# Fitting a minibinder to a lysophospholipid acyltransferase family protein

An arginine projects from a helix of our target, a lysophospholipid acyltransferase family protein from Alphaproteobacteria. It offers a binder both a charged tip for polar bonds and a long stem to lean against.

The target sequence: MSLSFKALLKKPWVTTLGACLAAAYIGFVYRTSRWRKIDWHYPEAYWREKKPFIVCFWHNRLLMTCFAWQGPMPFHMLISAHGDGQLIAKTVGHYGIFTIPGSTSKGGTAALRIIMKTLKKGGVVGITPDGPRGPRFSVSEGTMTIAKLSGLDVLPVTFATSRRKILGSWDRFVLALPFSKGVLAWGAPIRFSDWQAPDAKEKFQTLLQERLTALSDYGDTECGVEPIKK

The starting minibinder, 80 residues long: MTPMEIEKKAQAKYLADNYDDFKALFDKNGVDFDEFRELFVKALADPDLMNDPAEDAYYALVLGNTEELIYYAKEFMEQQ

Predicted structure:
């Protein structure tokens, strides 16, 4: 790829076009596939009361998860401020999903402030606990801090499809393919309140990791595909 | 008490319990820790005293980010 071609790919209109094409692709996958809603009574209880909560899903399950949100409250995804974050933000924006810019793994004060303000106003925040840098399938310290400070319930969510390509990226990104049997599944709320215990963060981390992986494994099995190994 | 009020109290206690470490950190960076702590702990206890730099310093403290803590502590002290 030439240097001038790379410079062209970084222009803002190229990102906007890429996001439009990505949004068109995920819309095509969604409309050509048959979807089972699994355990949607969990978020529906919160949606009905406009009760705020935290949504968690593994980074590799990002592509189709926006279709699992049908609540009345604004949904905000925590997205990296760097790299492909603008592409992702513009893509999900086509589906009415807001984004909160994150910071680097060493900084997070501004992002935490925005997240806490969003939650106080009745918004919902979606977090990929293993993003943006992994390691894959590992719940970050930042995720635990948000859950602790907010006191809010955490609801796992995932998607799975019968036709997919698993990319060789750090997160093993799931590229859903059209004409699939699909699953949009929610898990039981995690109502963790024992934050003052000495091992609270470790207990929460273990619980959330187990719940997220179990939900994704279940979705994959329901779609007739092998669960994704760590 | 709300989870945030509980955590603010915990962080005030954390500053006191680890006084020597924070004093060394602040001294290294040219910020008077004793003066900062006196004013900041008051801001943690009183929402009317919690301005934007104080809130950012609080979140930096919660995250364990010493570079941001010093940055926002300086901003907080400049506005006092």
């Amino acid at each position: 790829m030439s240097l001038s071609f790379k410079a062209l790919l970084k222009k803002p209109w190229v990102t906007t076009l890429g996001a439009c094409l990505a949004a068109a692709y995920i819309g095509f996958v969604y409309r050509t596939s048959r979807w089972r809603k699994i355990d949607w009574h969990y978020p529906e209880a919160y949606w009905r009361e406009k009760k705020p909560f935290i949504v968690c899903f593994w980074h590799n399950r990002l592509l189709m998860t926006c279709f699992a949100w049908q609540g009345p409250m604004p949904f905000h995804m925590l997205i990296s401020a760097h790299g492909d974050g603008q592409l992702i933000a513009k893509t999900v924006g086509h589906y009415g999903i807001f984004t909160i810019p994150g910071s680097t793994s060493k900084g997070g004060t501004a992002a935490l402030r925005i997240i806490m303000k969003t939650l106080k106003k009745g918004g919902v925040v979606g977090i990929t606990p293993d993003g943006p840098r992994g390691p894959r399938f590992s719940v970050s310290e930042g995720t635990m801090t948000i859950a602790k400070l907010s006191g809010l319930d955490v609801l796992p969510v995932t998607f799975a499809t019968s036709r997919r390509k698993i990319l060789g990226s750090w997160d093993r990104f799931v590229l859903a393919l059209p004409f699939s049997k699909g699953v949009l599944a929610w898990g039981a709320p995690i109502r963790f309140s024992d934050w003052q215990a000495p091992d609270a963060k470790e207990k929460f981390q273990t619980l959330l990791q187990e719940r997220l992986t179990a939900l994704s494994d279940y979705g994959d099995t329901e779609c007739g595909v092998e669960p994704i190994k760590k | 008490m709300t989870p945030m009020e509980i955590e603010k109290k915990a962080q005030a206690k954390y500053l006191a319990d680890n006084y020597d470490d924070f004093k060394a950190l602040f001294d290294k960076n040219g910020v008077d820790f004793d003066e900062f702590r006196e004013l900041f702990v008051k801001a943690l206890a009183d929402p009317d005293l919690m301005n934007d730099p104080a809130e950012d310093a609080y979140y930096a403290l919660v995250l364990g980010n010493t570079e941001e803590l010093i940055y926002y502590a300086k901003e907080f002290m400049e506005q006092q």

Every structure and binding effect here, however plausible, is computed rather than measured.

The arginine is target R113, and it begins in salt bridges with binder D52 and D56. Binder Y59 lies across target L112, R113, M116 and L149, while binder L63, E68 and Y72 gather around target T109. On the binder's first helix, E7 pairs with target K148 and P3 rests on target G151. Every change below is in the binder, and each variant is built from and compared with the incumbent, the best design so far.

## Around target R113, K148 and T109

What happens if we make E38K and D56N together? The pair is predicted to be helpful, and this variant becomes the incumbent. Position 38, in the second helix, has no lasting target contact either way. In the third helix, N56 trades a salt bridge to target R113 for a hydrogen bond, and binder E55 now touches that arginine too. A neutral amide may suit a spot already crowded with acids, though E38K could contribute.

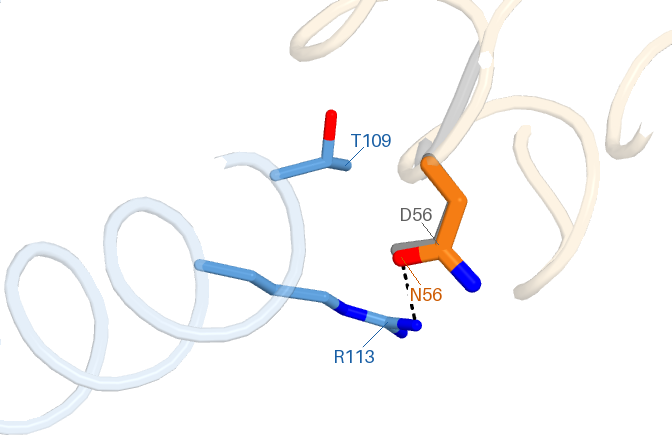
D56N beside target T109 and R113, with the old side chain gray, the new one orange and target residues blue. The close-ups each come from a single predicted structure, whose polar contacts are dashed; only those that persist from model to model count as bonds in the text.

How about E7M with E68H? The predicted loss is large, and the variant cannot be placed reliably on the target. E7 supplied the salt bridge to target K148, while E68, in the fourth helix, hydrogen-bonded to target T109 and the backbone of G107. Both acids are gone, and either could explain the result.

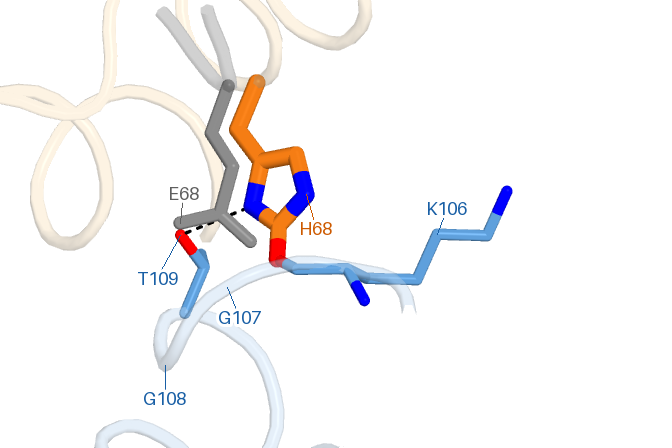
E68H beside target K106 through T109.

What do you expect from E35K and E68D? They are predicted to be harmless, but bring no gain, so the incumbent stays. Position 35, in the second helix, remains out of steady contact. The shorter D68 gives up target G107 yet keeps a hydrogen bond to T109, which suggests that T109 is the more important partner.

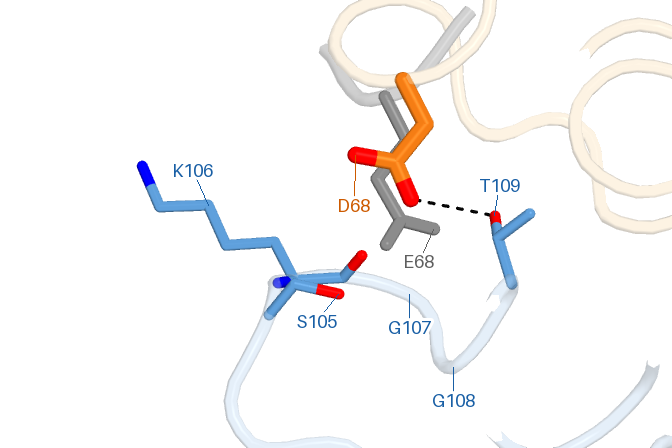
E68D beside target S105 through T109.

## Along target L149 and L112

Where do E7I and Y58R lead? They bring a large predicted loss, with no dependable bound arrangement. Isoleucine might lie against target L149, as E7 did, but cannot pair with the charge of K148. Binder Y58, in the third helix, only grazed L149, although an arginine there adds positive charge near an already positive site.

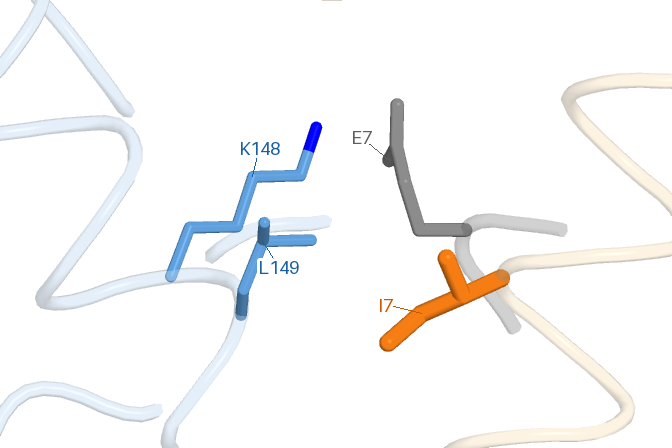
E7I, overlaid on the incumbent's pose, beside target K148 and L149.

And if the changes are I6S and Y59T? This variant is predicted to be very harmful, and its position on the target is uncertain. I6, in the first helix, merely brushed target Q196, whereas Y59 spanned L112, R113, M116 and L149. Threonine cannot cover that largely hydrophobic surface as a ring does, making Y59T the likelier cause.

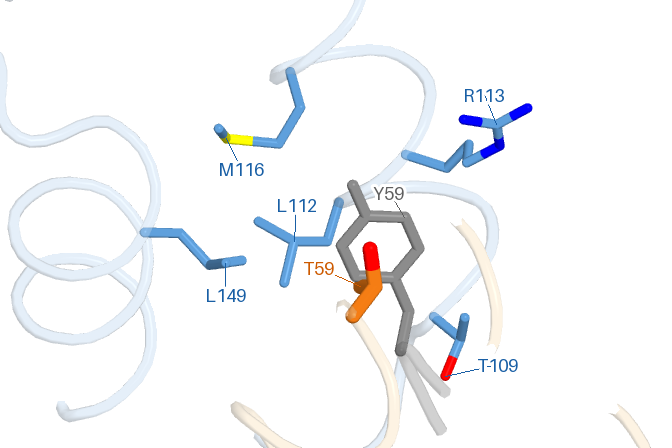
Y59T among target T109, L112, R113, M116 and L149.

## From target G107 to R113

How does the binder take N56W with E68N? A heavy loss is predicted, and no convincing complex emerges. Tryptophan puts a bulky ring where a small amide bonded to target R113. Asparagine at 68 can still form hydrogen bonds, but lacks the charge that faced target G107 and T109.

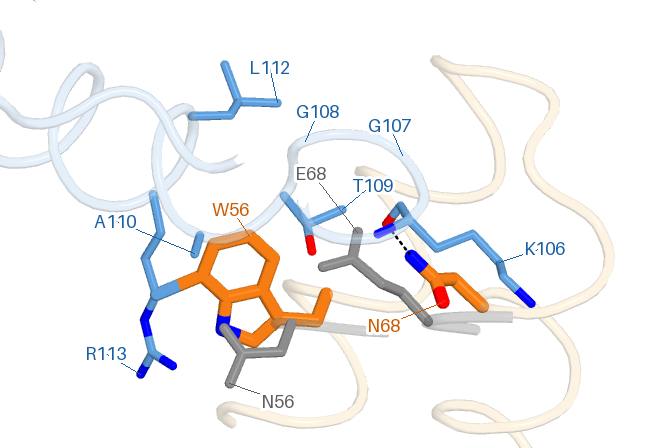
E68N and N56W beside target residues including G107, T109 and R113.

What of N56F with E68T? These too are predicted to be very harmful, leaving the binding geometry unresolved. Phenylalanine cannot reproduce the hydrogen bond to target R113, and threonine may be too short to reach the partners of E68. We cannot separate the two effects.

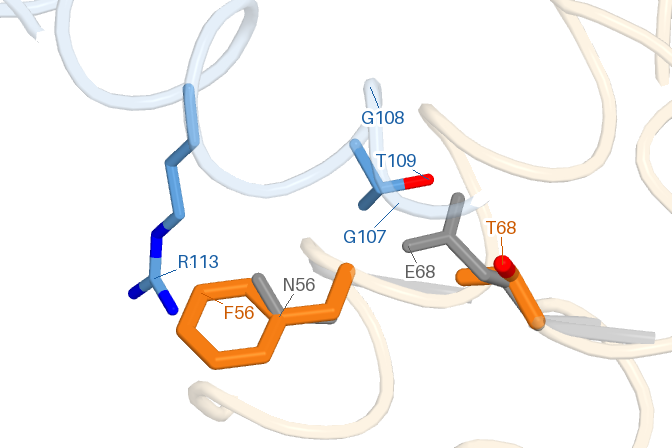
E68T and N56F, overlaid on the incumbent's pose, beside target G107, G108, T109 and R113.

What follows from N65H and E68L? Again the predicted loss is large, with no trustworthy placement. N65, in a binder loop, only skimmed target G107, while leucine at 68 removes all side-chain hydrogen bonding there. Each variant so far without an acid at 68 fares badly, which suggests a preference, although each carries a second change.

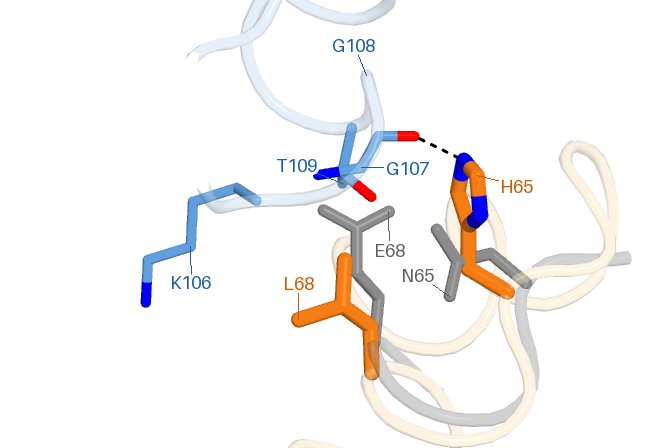
E68L and N65H beside target K106 through T109.

How do N56D and E67D fare? The pair is predicted to be harmful. Position 67, in the fourth helix, has no stable contact before or after. D56 regains its salt bridge to target R113, but binder E55 loses its contact with that arginine, as though the neighboring acids compete.

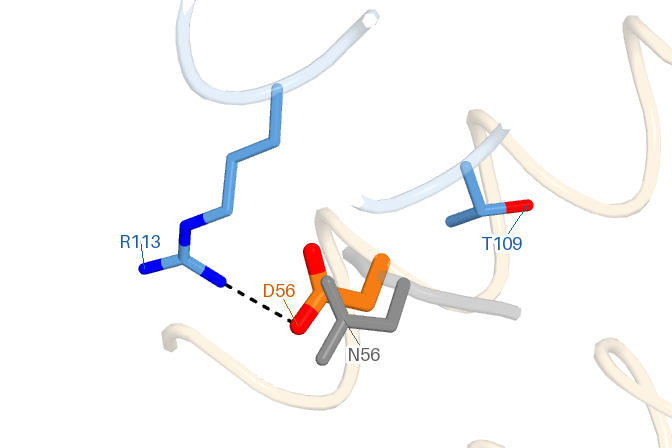
N56D beside target T109 and R113.

## Target T109 and the edges of the interface

What does M1E do alongside E68D? The result is a predicted gain, and both changes pass into the new incumbent. D68 keeps a hydrogen bond to target T109 and releases G107, while binder L63 gains contact with T109. Neither residue at the binder's N-terminus holds a target contact. Since E68D brought no gain alongside E35K, E1 may matter, perhaps through long-range attraction to this positive site.

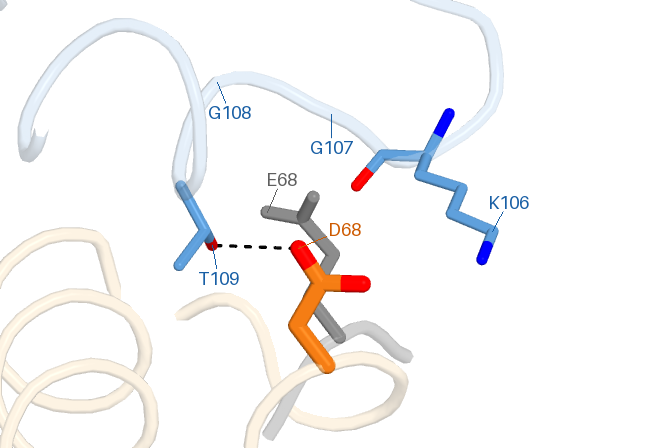
E68D beside target K106 through T109.

Which way do I6K and V31I move things? They are predicted to be harmless, with no advantage, and are not kept. K6 loses the faint touch on target Q196, and loop position 31 stays out of contact. That edge contact appears dispensable.

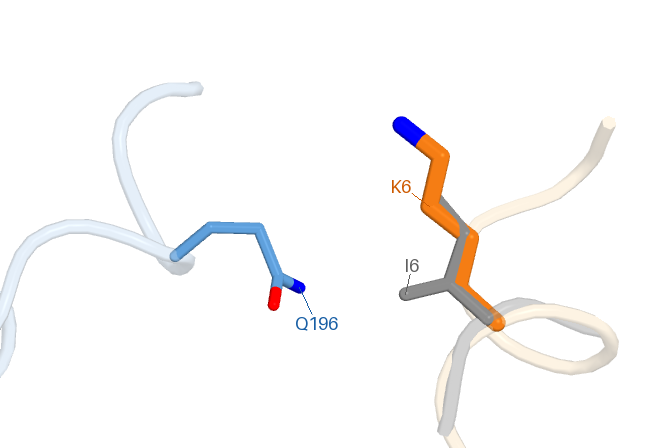
I6K beside target Q196.

What about E1M with Q79E? Here we get a predicted loss. Neither end of the binder steadily touches the target, so contacts do not explain it. The result fits a benefit from E1, but Q79E could also be responsible.

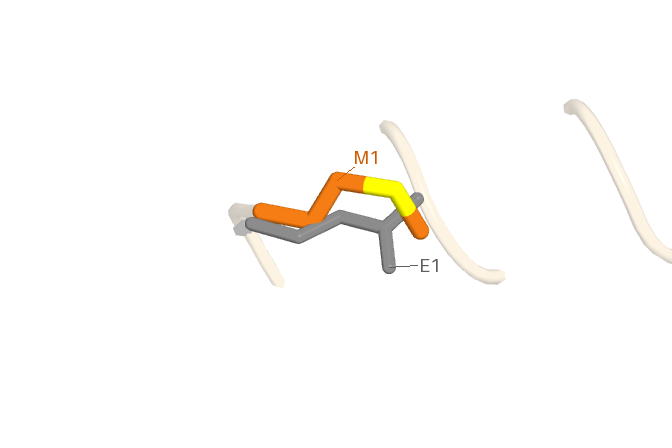
E1M, with no target residue near enough to draw.

## Across the site, from target T109 to G151

How would you judge E55Q with L63F? The combination is predicted to be very harmful, and no reliable fit is found. In the incumbent, E55 forms a salt bridge with target R113, which glutamine cannot do. L63, also in the third helix, nestles against target G108, T109 and L112, where a rigid ring may be too large.

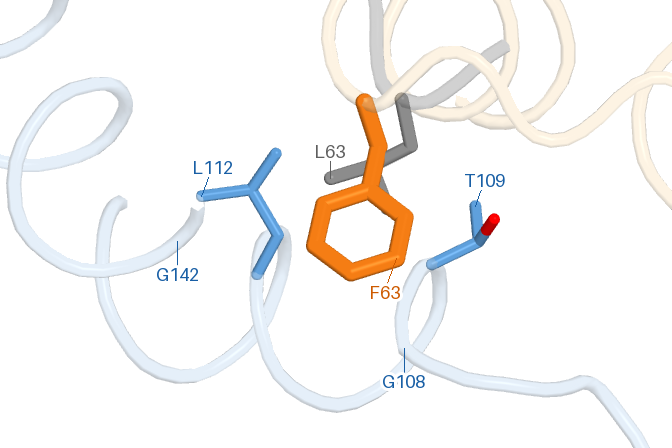
L63F among target G108, T109, L112 and G142.

What comes of D68E and L69A? A large loss is predicted. E68 still hydrogen-bonds to target T109, and position 69 has no steady contact in either form. Yet binder P3 leaves target G151, binder E7 exchanges target K148 and L149 for K120, and binder D52 gains a salt bridge to target K117. Perhaps L69 supports the helical packing that holds these residues in register.

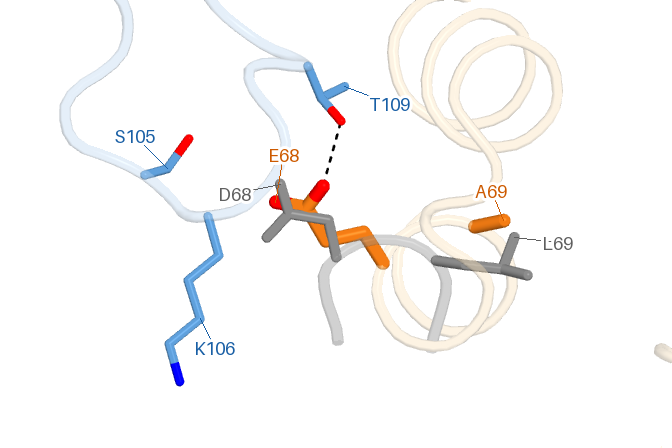
D68E and L69A beside target S105, K106 and T109.

Where would you place P3T with Y72Q? This pair is predicted to be strongly harmful. T3 loses proline's seat on target G151 and only brushes K148 and W195. In the fourth helix, Q72 loses the tyrosine's contact with target T109. Two separate packing contacts vanish, and either may matter.

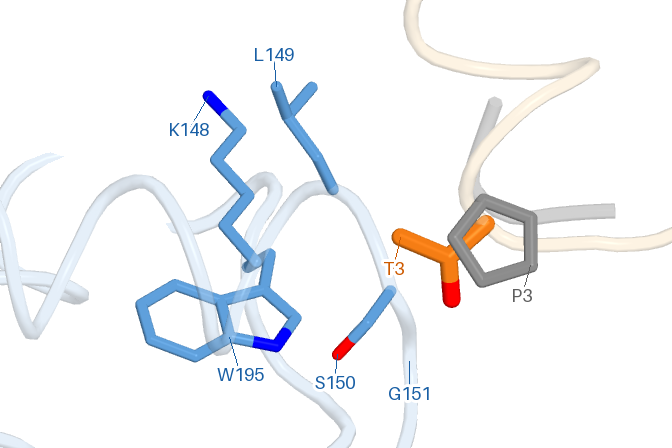
P3T near target K148 through G151 and W195.

What is the effect of L63A with D68E? It is another large predicted loss. Alanine no longer reaches target G108, T109 or L112. Although E68 keeps a hydrogen bond to T109, binder Y72 stops resting on that threonine and binder D52 loses its packing against target R113. Because earlier incumbents tolerated E68, the missing leucine is the stronger suspect.

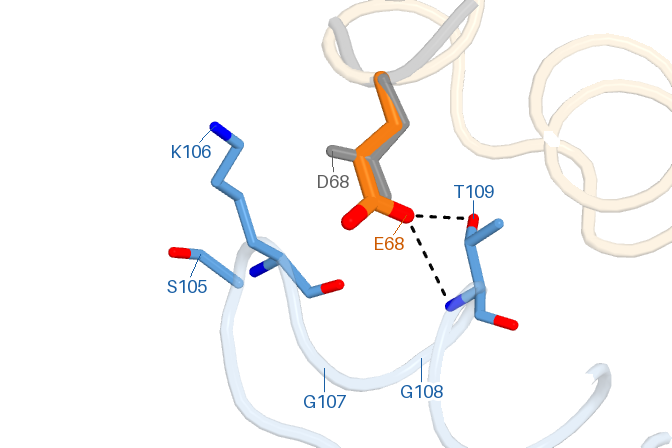
D68E beside target S105 through T109.

How does N56D behave with N65S? The variant is predicted to be harmful. S65 retains only a glancing contact with target K106, where N65 skimmed K106 through T109. Once more, D56 makes its salt bridge to target R113 while binder E55 loses its packing there, strengthening the inference that an amide suits position 56 better.

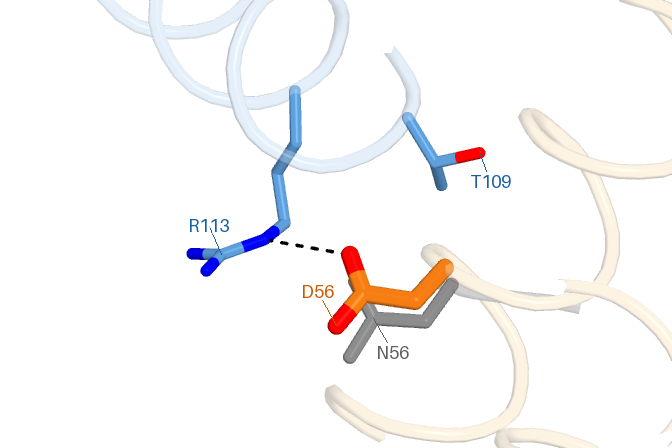
N56D beside target T109 and R113.

## The whole interface

The best design carries M1E, E38K, D56N and E68D: ETPMEIEKKAQAKYLADNYDDFKALFDKNGVDFDEFRKLFVKALADPDLMNDPAENAYYALVLGNTEDLIYYAKEFMEQQ

It shows a large predicted gain over the start, and its interface is modelled with confidence.

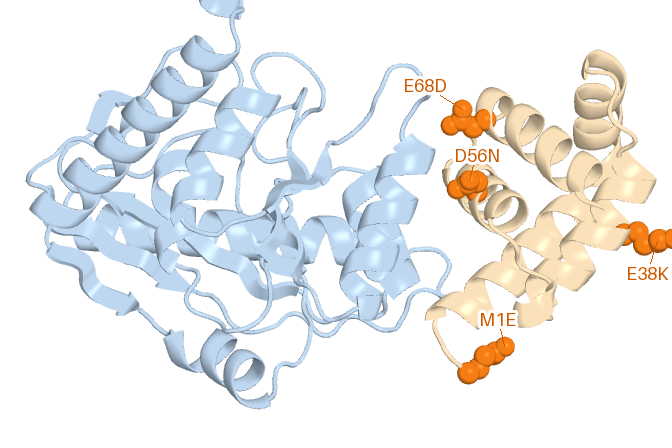
The final complex, with the target pale blue, the binder pale orange and side chains that differ from the start as orange spheres.

So what does this target want? Around target R113, the predictions favor acids at binder 52 and 55 with a small neutral amide at 56. They favor a broad aromatic side chain at 59 over target L112, M116 and L149. Around target T109, they favor leucine at 63, an acid at 68 and tyrosine at 72. The first helix is best modelled with proline at 3 against target G151 and glutamate at 7 paired with target K148.

The predictions disfavor aromatic rings or another acid at 56, uncharged replacements at 7, 55 or 68, a larger or smaller side chain at 63, and trimming Y59 or L69. Since all changes come in pairs, each preference is an inference. Together they favor a close hydrophobic fit bordered by well-placed polar groups, where an extra salt bridge need not be a gain.